User: The target is a bacterial cupin domain-containing protein. The site is mostly loops, with a small contribution from strands, and the binder is an antibody Fv.

Target sequence: MSASIFTHLDDNHPGPWNPHPAFTGVSLKATLCGADTNNAFSAHLVRIDPGCVIGMHTHETQCELHEVAEGSGQCVLAGEVLDYAPGVSAVMPVGAAHEVRAGKNGLKILAKFVPPLV

Starting design: VH: EVQLVESGGGLVKPGGSLRLSCAASGFTFSDSVMNWVRQAPGKGLEWVGRIKIKRLGYPTDYAAPVKGRFTISRDDSKNTLYLQMNSLKSEDTAVYYCTTTVDSPYIPNALVYWGQGTLVTVSS VL: QSVLTQPPSVSGAPGQRVTISCTGSSSSSISRFPVYWYQQLPGTAPKLIIYGNKARLSGVPDRFSASKSGPSASLAITGLQAEDEADYYCQSLDDSDTLTRVFGTGTKVTVL

Modelled complex:
């Protein structure tokens, strides 16, 4: 069964920001899970406080899309550095190590995972 | 409830071969990256290798001491992970655990579920 | 291949604090990659207790804490109890192209 879903995928999405238990100053808000998208993808809002970091990690089975909504920072992907600013998009390939560093004004990212992470 | 049950361990002579199995239940095995970890008696944990999922073409990676001698495979229809061990050496004597990586935005890359282990003894 | 070095043993009396270090080489992945901690009770499989440098799994007592600074990570057990007697392993990723897993050498905690 597939369904069209019409909802806010930004800060207006209902529910609280959940602090990330491992990365200080990082908060997540899930907006769509796999069940919402007929198992096609999941979607999350990611907020990183000024100067904070989502530490180096991989997703062994998902491709991840970052779309920068607010703030500034950097992504380190496979040894390469990409400056993040609103309107920048980047793909984290399956299994690729990546890290996201927020600048002085913090960072907000719209993230999608294919296939769903949740 | 997640369960991982290893079997197939035993005594084998140097140069011999042995195949280990890991029966999985309580989770979607076909969506999960599976790992082998071993522990020699009285020694520490050593990662042996992993196998990823069908959509990615079942890629495998191995620790250097076993590369070329061990082969990891899986049968998703049987929810079973395998470790084929060839050209066994005395230093391969260990308890072998299967374990799975949890996919979660909150616990990235963690080895959360472990089997009980099966003992492989390589001795003359 | 990368090595994570831990002391072979530490000991303490009940109620005391013990710490376990986990140190990578100068080119180690530990400074950039998360560190995980496992407890292995005698005769059992390892059990994840800490992930992502400092986060405790549900059900792990708050007397277990962990931190990381540069190439070194630490697990602390305060209020040491008899049931804490076990082997403890850190784990991180190798900085190779495949990002394979590497475990520490292991530390036996003895409760006196």
């Amino acid at each position: 069964m597939s369904a069209s879903i019409f909802t806010h995928l930004d800060d207006n999405h209902p529910g609280p920001w959940n602090p990330h238990p491992a990365f200080t100053g990082v908060s997540l808000k899930a907006t769509l899970c796999g069940a919402d998208t007929n198992n096609a993808f999941s979607a999350h809002l990611v907020r990183i406080d000024p100067g904070c970091v989502i530490g180096m990690h991989t997703h062994e089975t998902q491709c991840e899309l970052h779309e920068v909504a607010e703030g500034s920072g950097q992504c380190v992907l496979a040894g390469e550095v990409l400056d993040y600013a609103p309107g920048v998009s980047a793909v984290m390939p399956v299994g690729a190590a990546h890290e996201v560093r927020a600048g002085k004004n913090g960072l907000k990212i719209l993230a999608k995972f294919v296939p769903p992470l949740v | 409830e997640v369960q991982l049950v290893e079997s197939g361990g035993g005594l084998v002579k140097p140069g011999g071969s042995l195949r280990l199995s890991c029966a999985a239940s309580g989770f979607t095995f076909s969506d999960s990256v599976m790992n082998w970890v071993r522990q020699a008696p009285g020694k520490g944990l050593e990662w042996v290798g992993r196998i990823k999922i069908k959509r990615l073409g079942y890629p495998t990676d191995y620790a250097a001491p076993v590369k070329g001698r061990f082969t990891i495979s899986r049968d998703d229809s049987k929810n079973t992970l395998y470790l084929q061990m060839n050209s066994l050496k005395s230093e391969d004597t260990a308890v072998y655990y299967c374990t799975t990586t949890v996919d979660s935005p909150y616990i990235p890359n963690a080895l959360v579920y472990w089997g009980q282990g099966t003992l492989v003894t390589v001795s003359s | 291949q990368s090595v994570l070095t831990q002391p072979p043993s530490v000991s303490g009396a009940p109620g005391q604090r013990v710490t376990i270090s986990c140190t990578g080489s100068s080119s180690s992945s530990i400074s950039r990659f998360p560190v995980y901690w496992y407890q292995q009770l005698p005769g059992t499989a390892p059990k994840l207790i800490i992930y992502g440098n400092k986060a405790r799994l549900s059900g792990v007592p708050d007397r277990f804490s962990a931190s990381k600074s540069g190439p070194s990570a630490s697990l602390a057990i305060t209020g040491l109890q008899a049931e804490d007697e076990a082997d403890y392993y850190c784990q991180s990723l190798d900085d190779s192209d495949t990002l394979t897993r590497v475990f520490g050498t292991g530390t036996k905690v003895t409760v006196l």

How should I read the comparisons?

Model: All structures and binding outcomes here come from computation, not experiment. Each variant is built on and compared with the incumbent, the best design so far. Binder residues are marked heavy or light, and the rest belong to the target. Numbering runs sequentially along each chain, without an antibody scheme.

User: What happens with heavy Arg50 to Glu, heavy Ser104 to Arg and light Leu99 to Phe?

Model: Heavy Arg50 forms a salt bridge with Glu60, heavy Ser104 grazes Leu117, and light Leu99 rests against Ala97. Predicted affinity falls sharply, so the starting design stays. No reliable pose emerges. Charge repulsion at Glu60 is a plausible cause, but the swaps cannot be separated here.

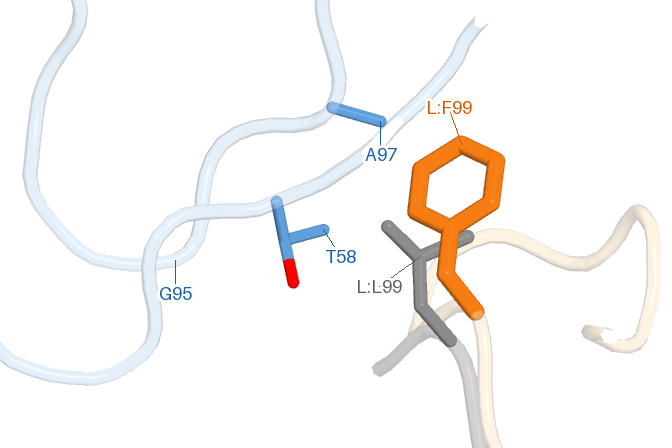
Light Leu99 to Phe near Thr58, Gly95 and Ala97, with the old side chain gray, the new one orange and target residues blue. These views use one predicted model apiece and draw its polar contacts as dashes; the description keeps to bonds found in a majority of the models.

User: How about heavy Val33 to Glu, heavy Ser104 to Ile and light Ala55 to Tyr?

Model: Heavy Val33 lies against Glu60, heavy Ser104 brushes Leu117, and light Ala55 sits on Pro21 and Ala22. This variant comes out far behind in the prediction, with no dependable placement on the target. An acid beside Glu60 may be repelled, and tyrosine may be too large for alanine's space.

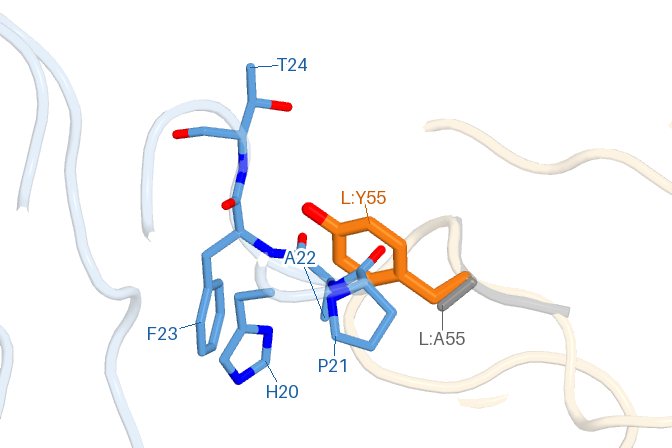
Light Ala55 to Tyr, overlaid on the earlier design's pose, beside the target stretch from His20 to Thr24.

User: And heavy Asp31 to Asn, light Pro34 to Leu and light Leu57 to Ala?

Model: Heavy Asp31 only skims Thr61, as light Pro34 does Met56, while light Leu57 has no lasting target contact. Predicted binding is greatly improved, and this variant becomes the incumbent. In CDR-L1, light Leu34 now meets Phe23 and Gly55, while neither of the other new residues holds a contact. Heavy Lys52 also settles against Glu60 and hydrogen bonds to its backbone. Leucine's nonpolar reach toward Phe23 may help, though this variant alone cannot assign credit.

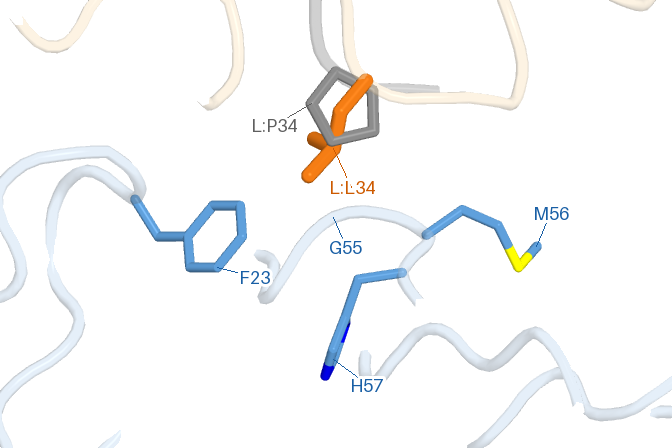
Light Pro34 to Leu, with Phe23, Gly55, Met56 and His57.

User: What about heavy Leu56 to Phe, heavy Tyr106 to Ile and light Tyr51 to Phe?

Model: Heavy Leu56 contacts Thr61 and Val94. Heavy Tyr106 in CDR-H3 spreads over Asn18, His20, Pro21 and Leu28, and light Tyr51 in the framework also meets Pro21. The set is predicted to impair binding severely, and its pose is uncertain. Losing tyrosine's broad ring at heavy 106 could matter, as could either other swap.

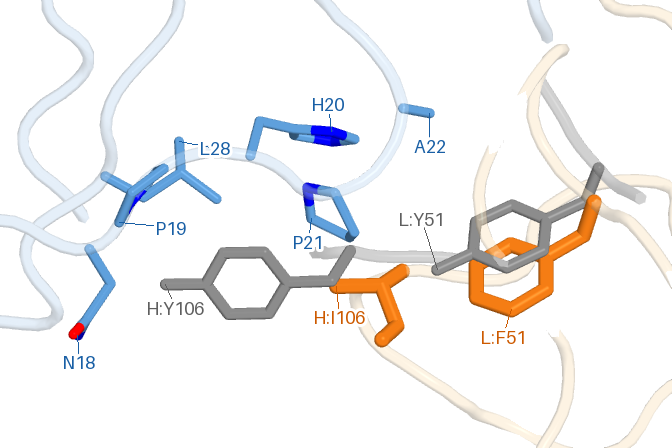
Heavy Tyr106 to Ile and light Tyr51 to Phe, with Asn18 through Ala22 and Leu28.

User: What does heavy Thr101 to Pro do?

Model: This CDR-H3 threonine makes only glancing contact with Glu60. Predicted affinity falls steeply. Proline touches Glu60 just as lightly, but heavy Tyr106 loses Asn18, heavy Asn109 loses its hydrogen bond to the Thr58 backbone, and light Ala55 loses Ala22. Proline restricts the backbone, so it may shift the loop and its neighbors.

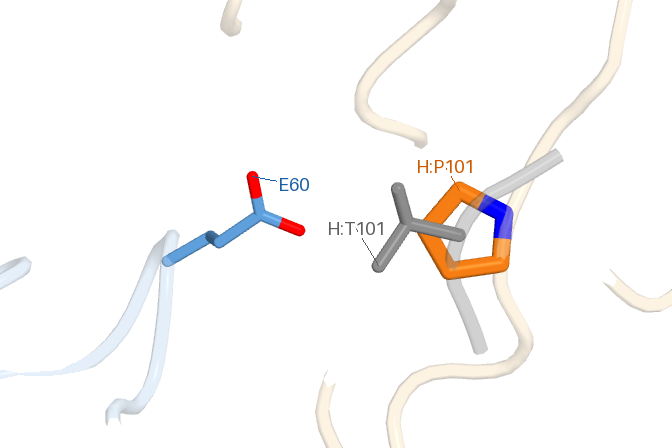
Heavy Thr101 to Pro beside Glu60.

User: And heavy Arg50 to Glu by itself?

Model: The arginine, in CDR-H2, pairs with the negative charge of Glu60. Predicted binding is greatly reduced. The new glutamate sits close to Glu60, which suggests that attraction has turned into repulsion.

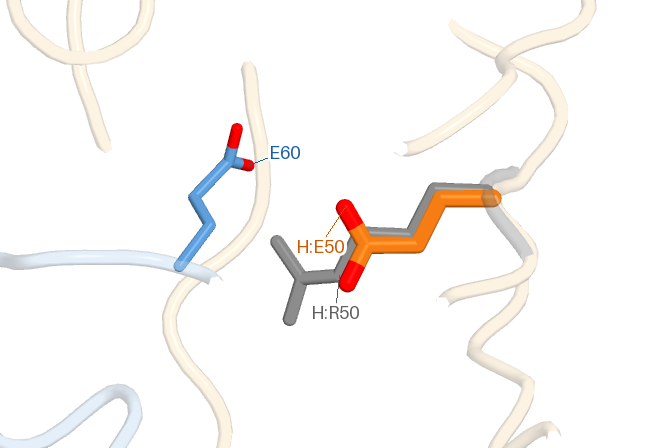
Heavy Arg50 to Glu beside Glu60.

User: How do heavy Asp103 to Leu, light Arg32 to Tyr and light Leu34 to Gln fare?

Model: Heavy Asp103 lies against His59 and hydrogen bonds to it, light Arg32 grazes Met56 and Glu99, and light Leu34 contacts Phe23 and Gly55. The variant comes out behind in the prediction. Heavy Leu103 meets Leu117 instead, and light Tyr32 skims Met56. Light Gln34 keeps Phe23 and hydrogen bonds to the Met56 backbone. These contacts may not repay the loss at His59, but no swap is isolated.

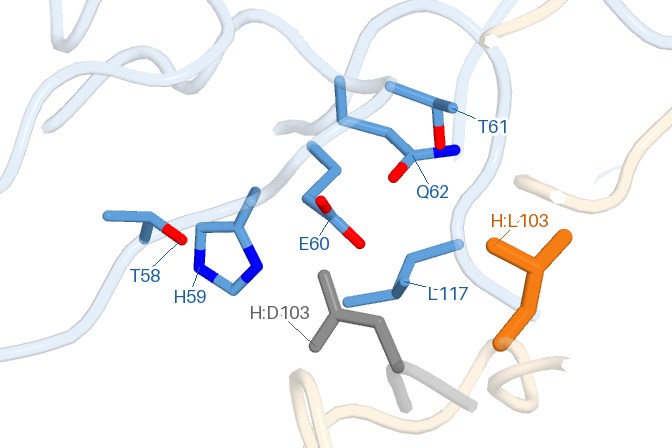
Heavy Asp103 to Leu, with Thr58 through Gln62 and Leu117.

User: What about light Leu34 to Pro, restoring the starting residue?

Model: The leucine rests on Phe23 and Gly55. Reverting it is predicted to impair binding greatly. Proline contacts Phe23 and Met56, but heavy Lys52 loses its hold on Glu60, and heavy Tyr106 loses Asn18. This singles out leucine as important to the incumbent. Since proline also reaches Phe23, leucine's advantage may lie in how it seats the whole Fv.

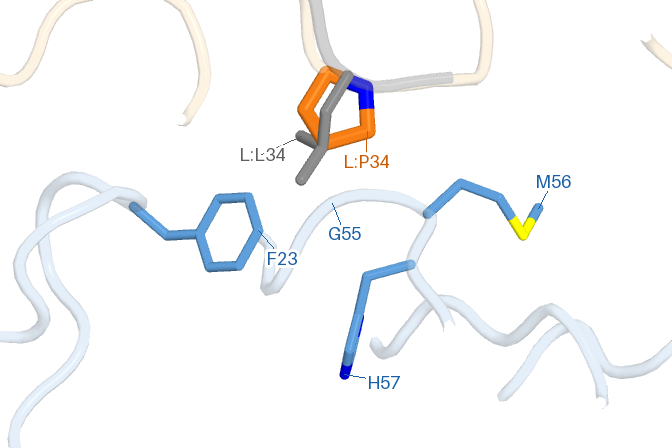
Light Leu34 to Pro, with Phe23, Gly55, Met56 and His57.

User: And heavy Asn109 to Lys with light Tyr51 to Phe?

Model: Heavy Asn109 hydrogen bonds to the side chain and backbone of Thr58, and light Tyr51 leans on Pro21. Predicted affinity falls a long way, with no trustworthy pose to inspect. Lysine cannot both donate and accept hydrogen bonds as asparagine's amide does, although the missing tyrosine hydroxyl may also count.

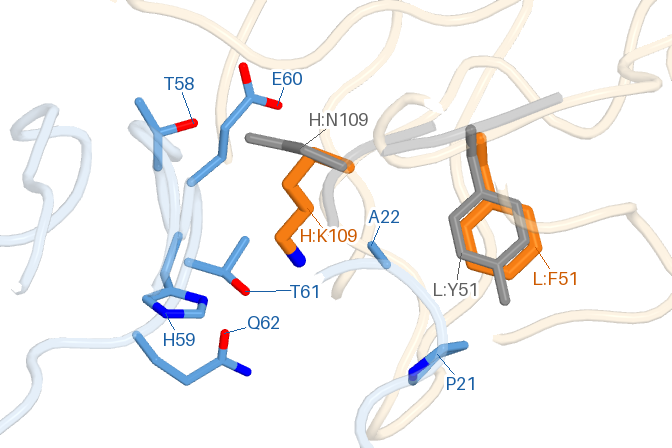
Heavy Asn109 to Lys and light Tyr51 to Phe, with Pro21, Ala22 and Thr58 through Gln62.

User: What comes of heavy Tyr106 to Ser with heavy Asn109 to Arg?

Model: The tyrosine covers Asn18, His20, Pro21 and Leu28, and the asparagine bonds to Thr58. Predicted binding is sharply reduced. Heavy Ser106 retains only Pro21. Heavy Arg109 lies along Thr58 and Glu60, hydrogen bonding to the former and forming a salt bridge with the latter. However, the Thr58 backbone bond is gone, and heavy Lys52 no longer presses against Glu60. The extra salt bridge apparently cannot offset the combined losses.

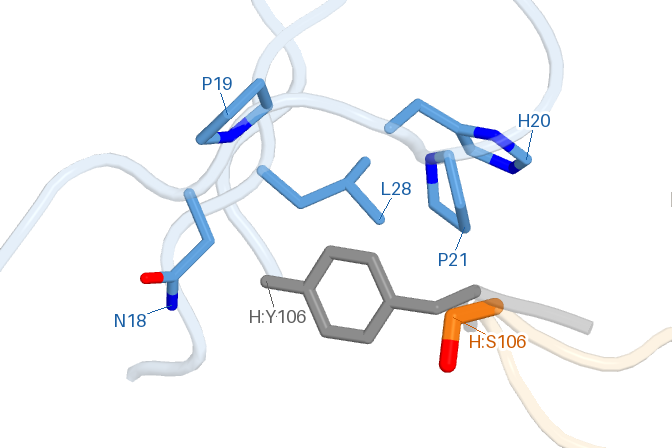
Heavy Tyr106 to Ser, with Asn18 through Pro21 and Leu28.

User: How about heavy Val112 to Tyr with light Asp97 to Gly?

Model: These residues, in CDR-H3 and CDR-L3 respectively, have no persistent contact with the target. Predicted affinity rises, and both swaps join the incumbent. Neither replacement makes a steady contact, so the contacts do not explain the gain.

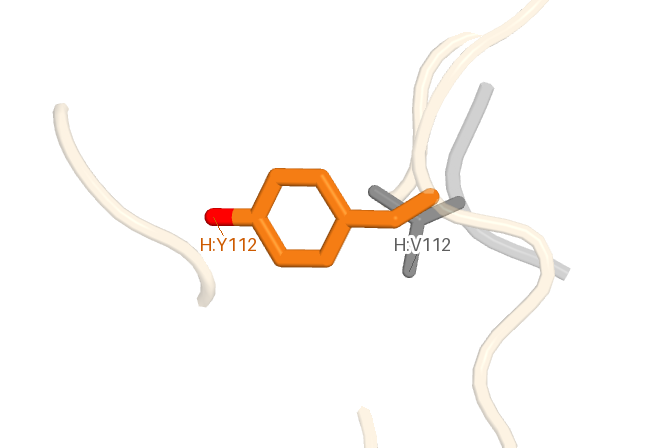
Heavy Val112 to Tyr, with no target residue near enough to draw.

User: And light Gly52 to Leu with light Leu99 to Arg?

Model: Light Gly52 just reaches Ala22, and light Leu99 now only brushes Thr58, Gly95 and Ala97. The pair comes out far behind in the prediction and yields no convincing pose. Crowding by either larger side chain is possible, but there are no modelled contacts to confirm it.

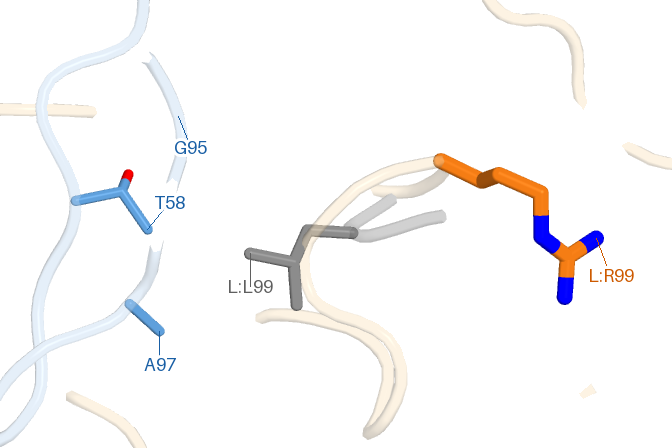
Light Leu99 to Arg, overlaid on the earlier design's pose, near Thr58, Gly95 and Ala97.

User: What does heavy Thr101 to Pro do on this incumbent?

Model: The threonine still just grazes Glu60. Here the swap is predicted to improve binding, and it is kept. Proline's own contact remains faint, but heavy Asp103 gains packing against His59, heavy Tyr106 hydrogen bonds to Asn18, and heavy Asn109 hydrogen bonds to Glu60. Heavy Lys52 loses its packing against Glu60, and heavy Asn109 again loses the Thr58 backbone bond. Only heavy Tyr112 and light Gly97 distinguish this from the earlier proline variant, so one or both may let the stiffer loop settle favorably.

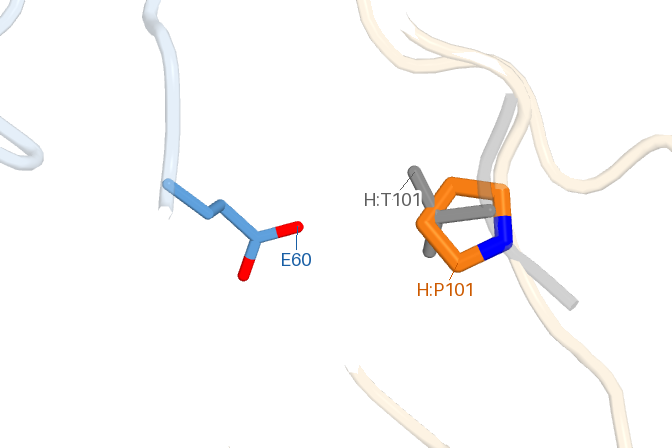
Heavy Thr101 to Pro, shown with Glu60.

User: What about heavy Arg50 to Phe?

Model: The arginine still makes its salt bridge with Glu60. Predicted binding is reduced, so the incumbent stands. Phenylalanine finds no stable target contact, suggesting that losing the charge pair is costly even without repulsion.

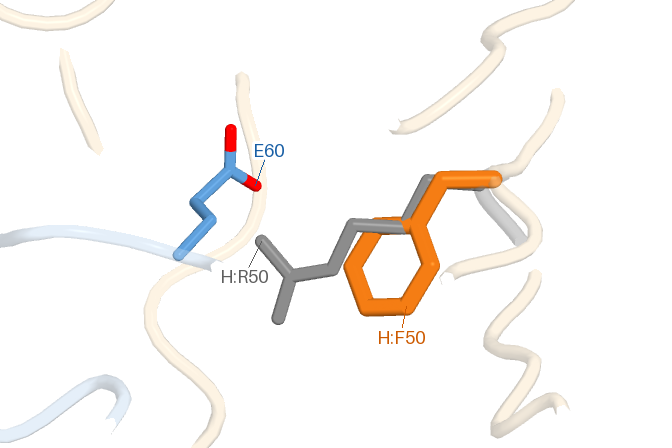
Heavy Arg50 to Phe beside Glu60.

User: Which design is best overall?

Model: The incumbent, which comes out far ahead of the start in the prediction and has a confidently modelled interface. It carries heavy Asp31 to Asn, heavy Thr101 to Pro, heavy Val112 to Tyr, light Pro34 to Leu, light Leu57 to Ala and light Asp97 to Gly.

Final design: VH: EVQLVESGGGLVKPGGSLRLSCAASGFTFSNSVMNWVRQAPGKGLEWVGRIKIKRLGYPTDYAAPVKGRFTISRDDSKNTLYLQMNSLKSEDTAVYYCTTPVDSPYIPNALYYWGQGTLVTVSS VL: QSVLTQPPSVSGAPGQRVTISCTGSSSSSISRFLVYWYQQLPGTAPKLIIYGNKARASGVPDRFSASKSGPSASLAITGLQAEDEADYYCQSLDDSGTLTRVFGTGTKVTVL

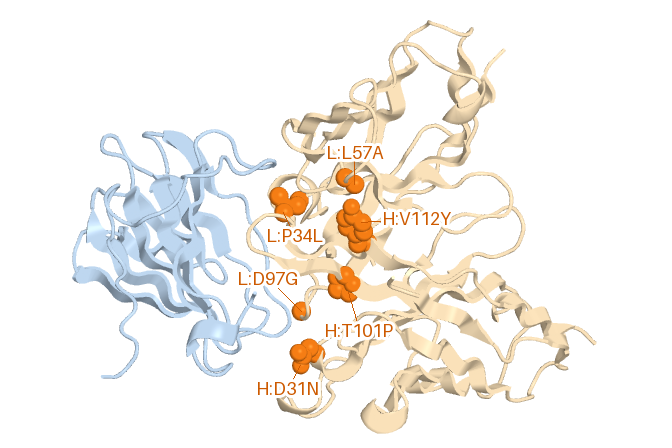
The final complex, with the target pale blue, the binder pale orange and side chains that differ from the start as orange spheres.

User: What does this target want from a binder?

Model: The predictions favor positive and hydrogen-bonding groups around Glu60. Heavy Arg50 has the most direct support, with heavy Lys52 and light Arg101 alongside it. They also favor leucine at light 34, against Phe23.

Combined swaps suggest, less firmly, a broad aromatic at heavy 106 over the Pro21 loop, and short polar side chains at heavy 103 for His59 and heavy 109 for Thr58. Heavy Leu56, heavy Pro105, light Tyr51, light Ala55 and light Leu99 supply surrounding nonpolar contact.

The predictions argue against an acid facing Glu60 and, tentatively, against extra bulk at light 52, 55 and 99. Proline at heavy 101 is favored only in the design with heavy Tyr112 and light Gly97, so a backbone swap needs judging together with residues that make no steady target contact themselves.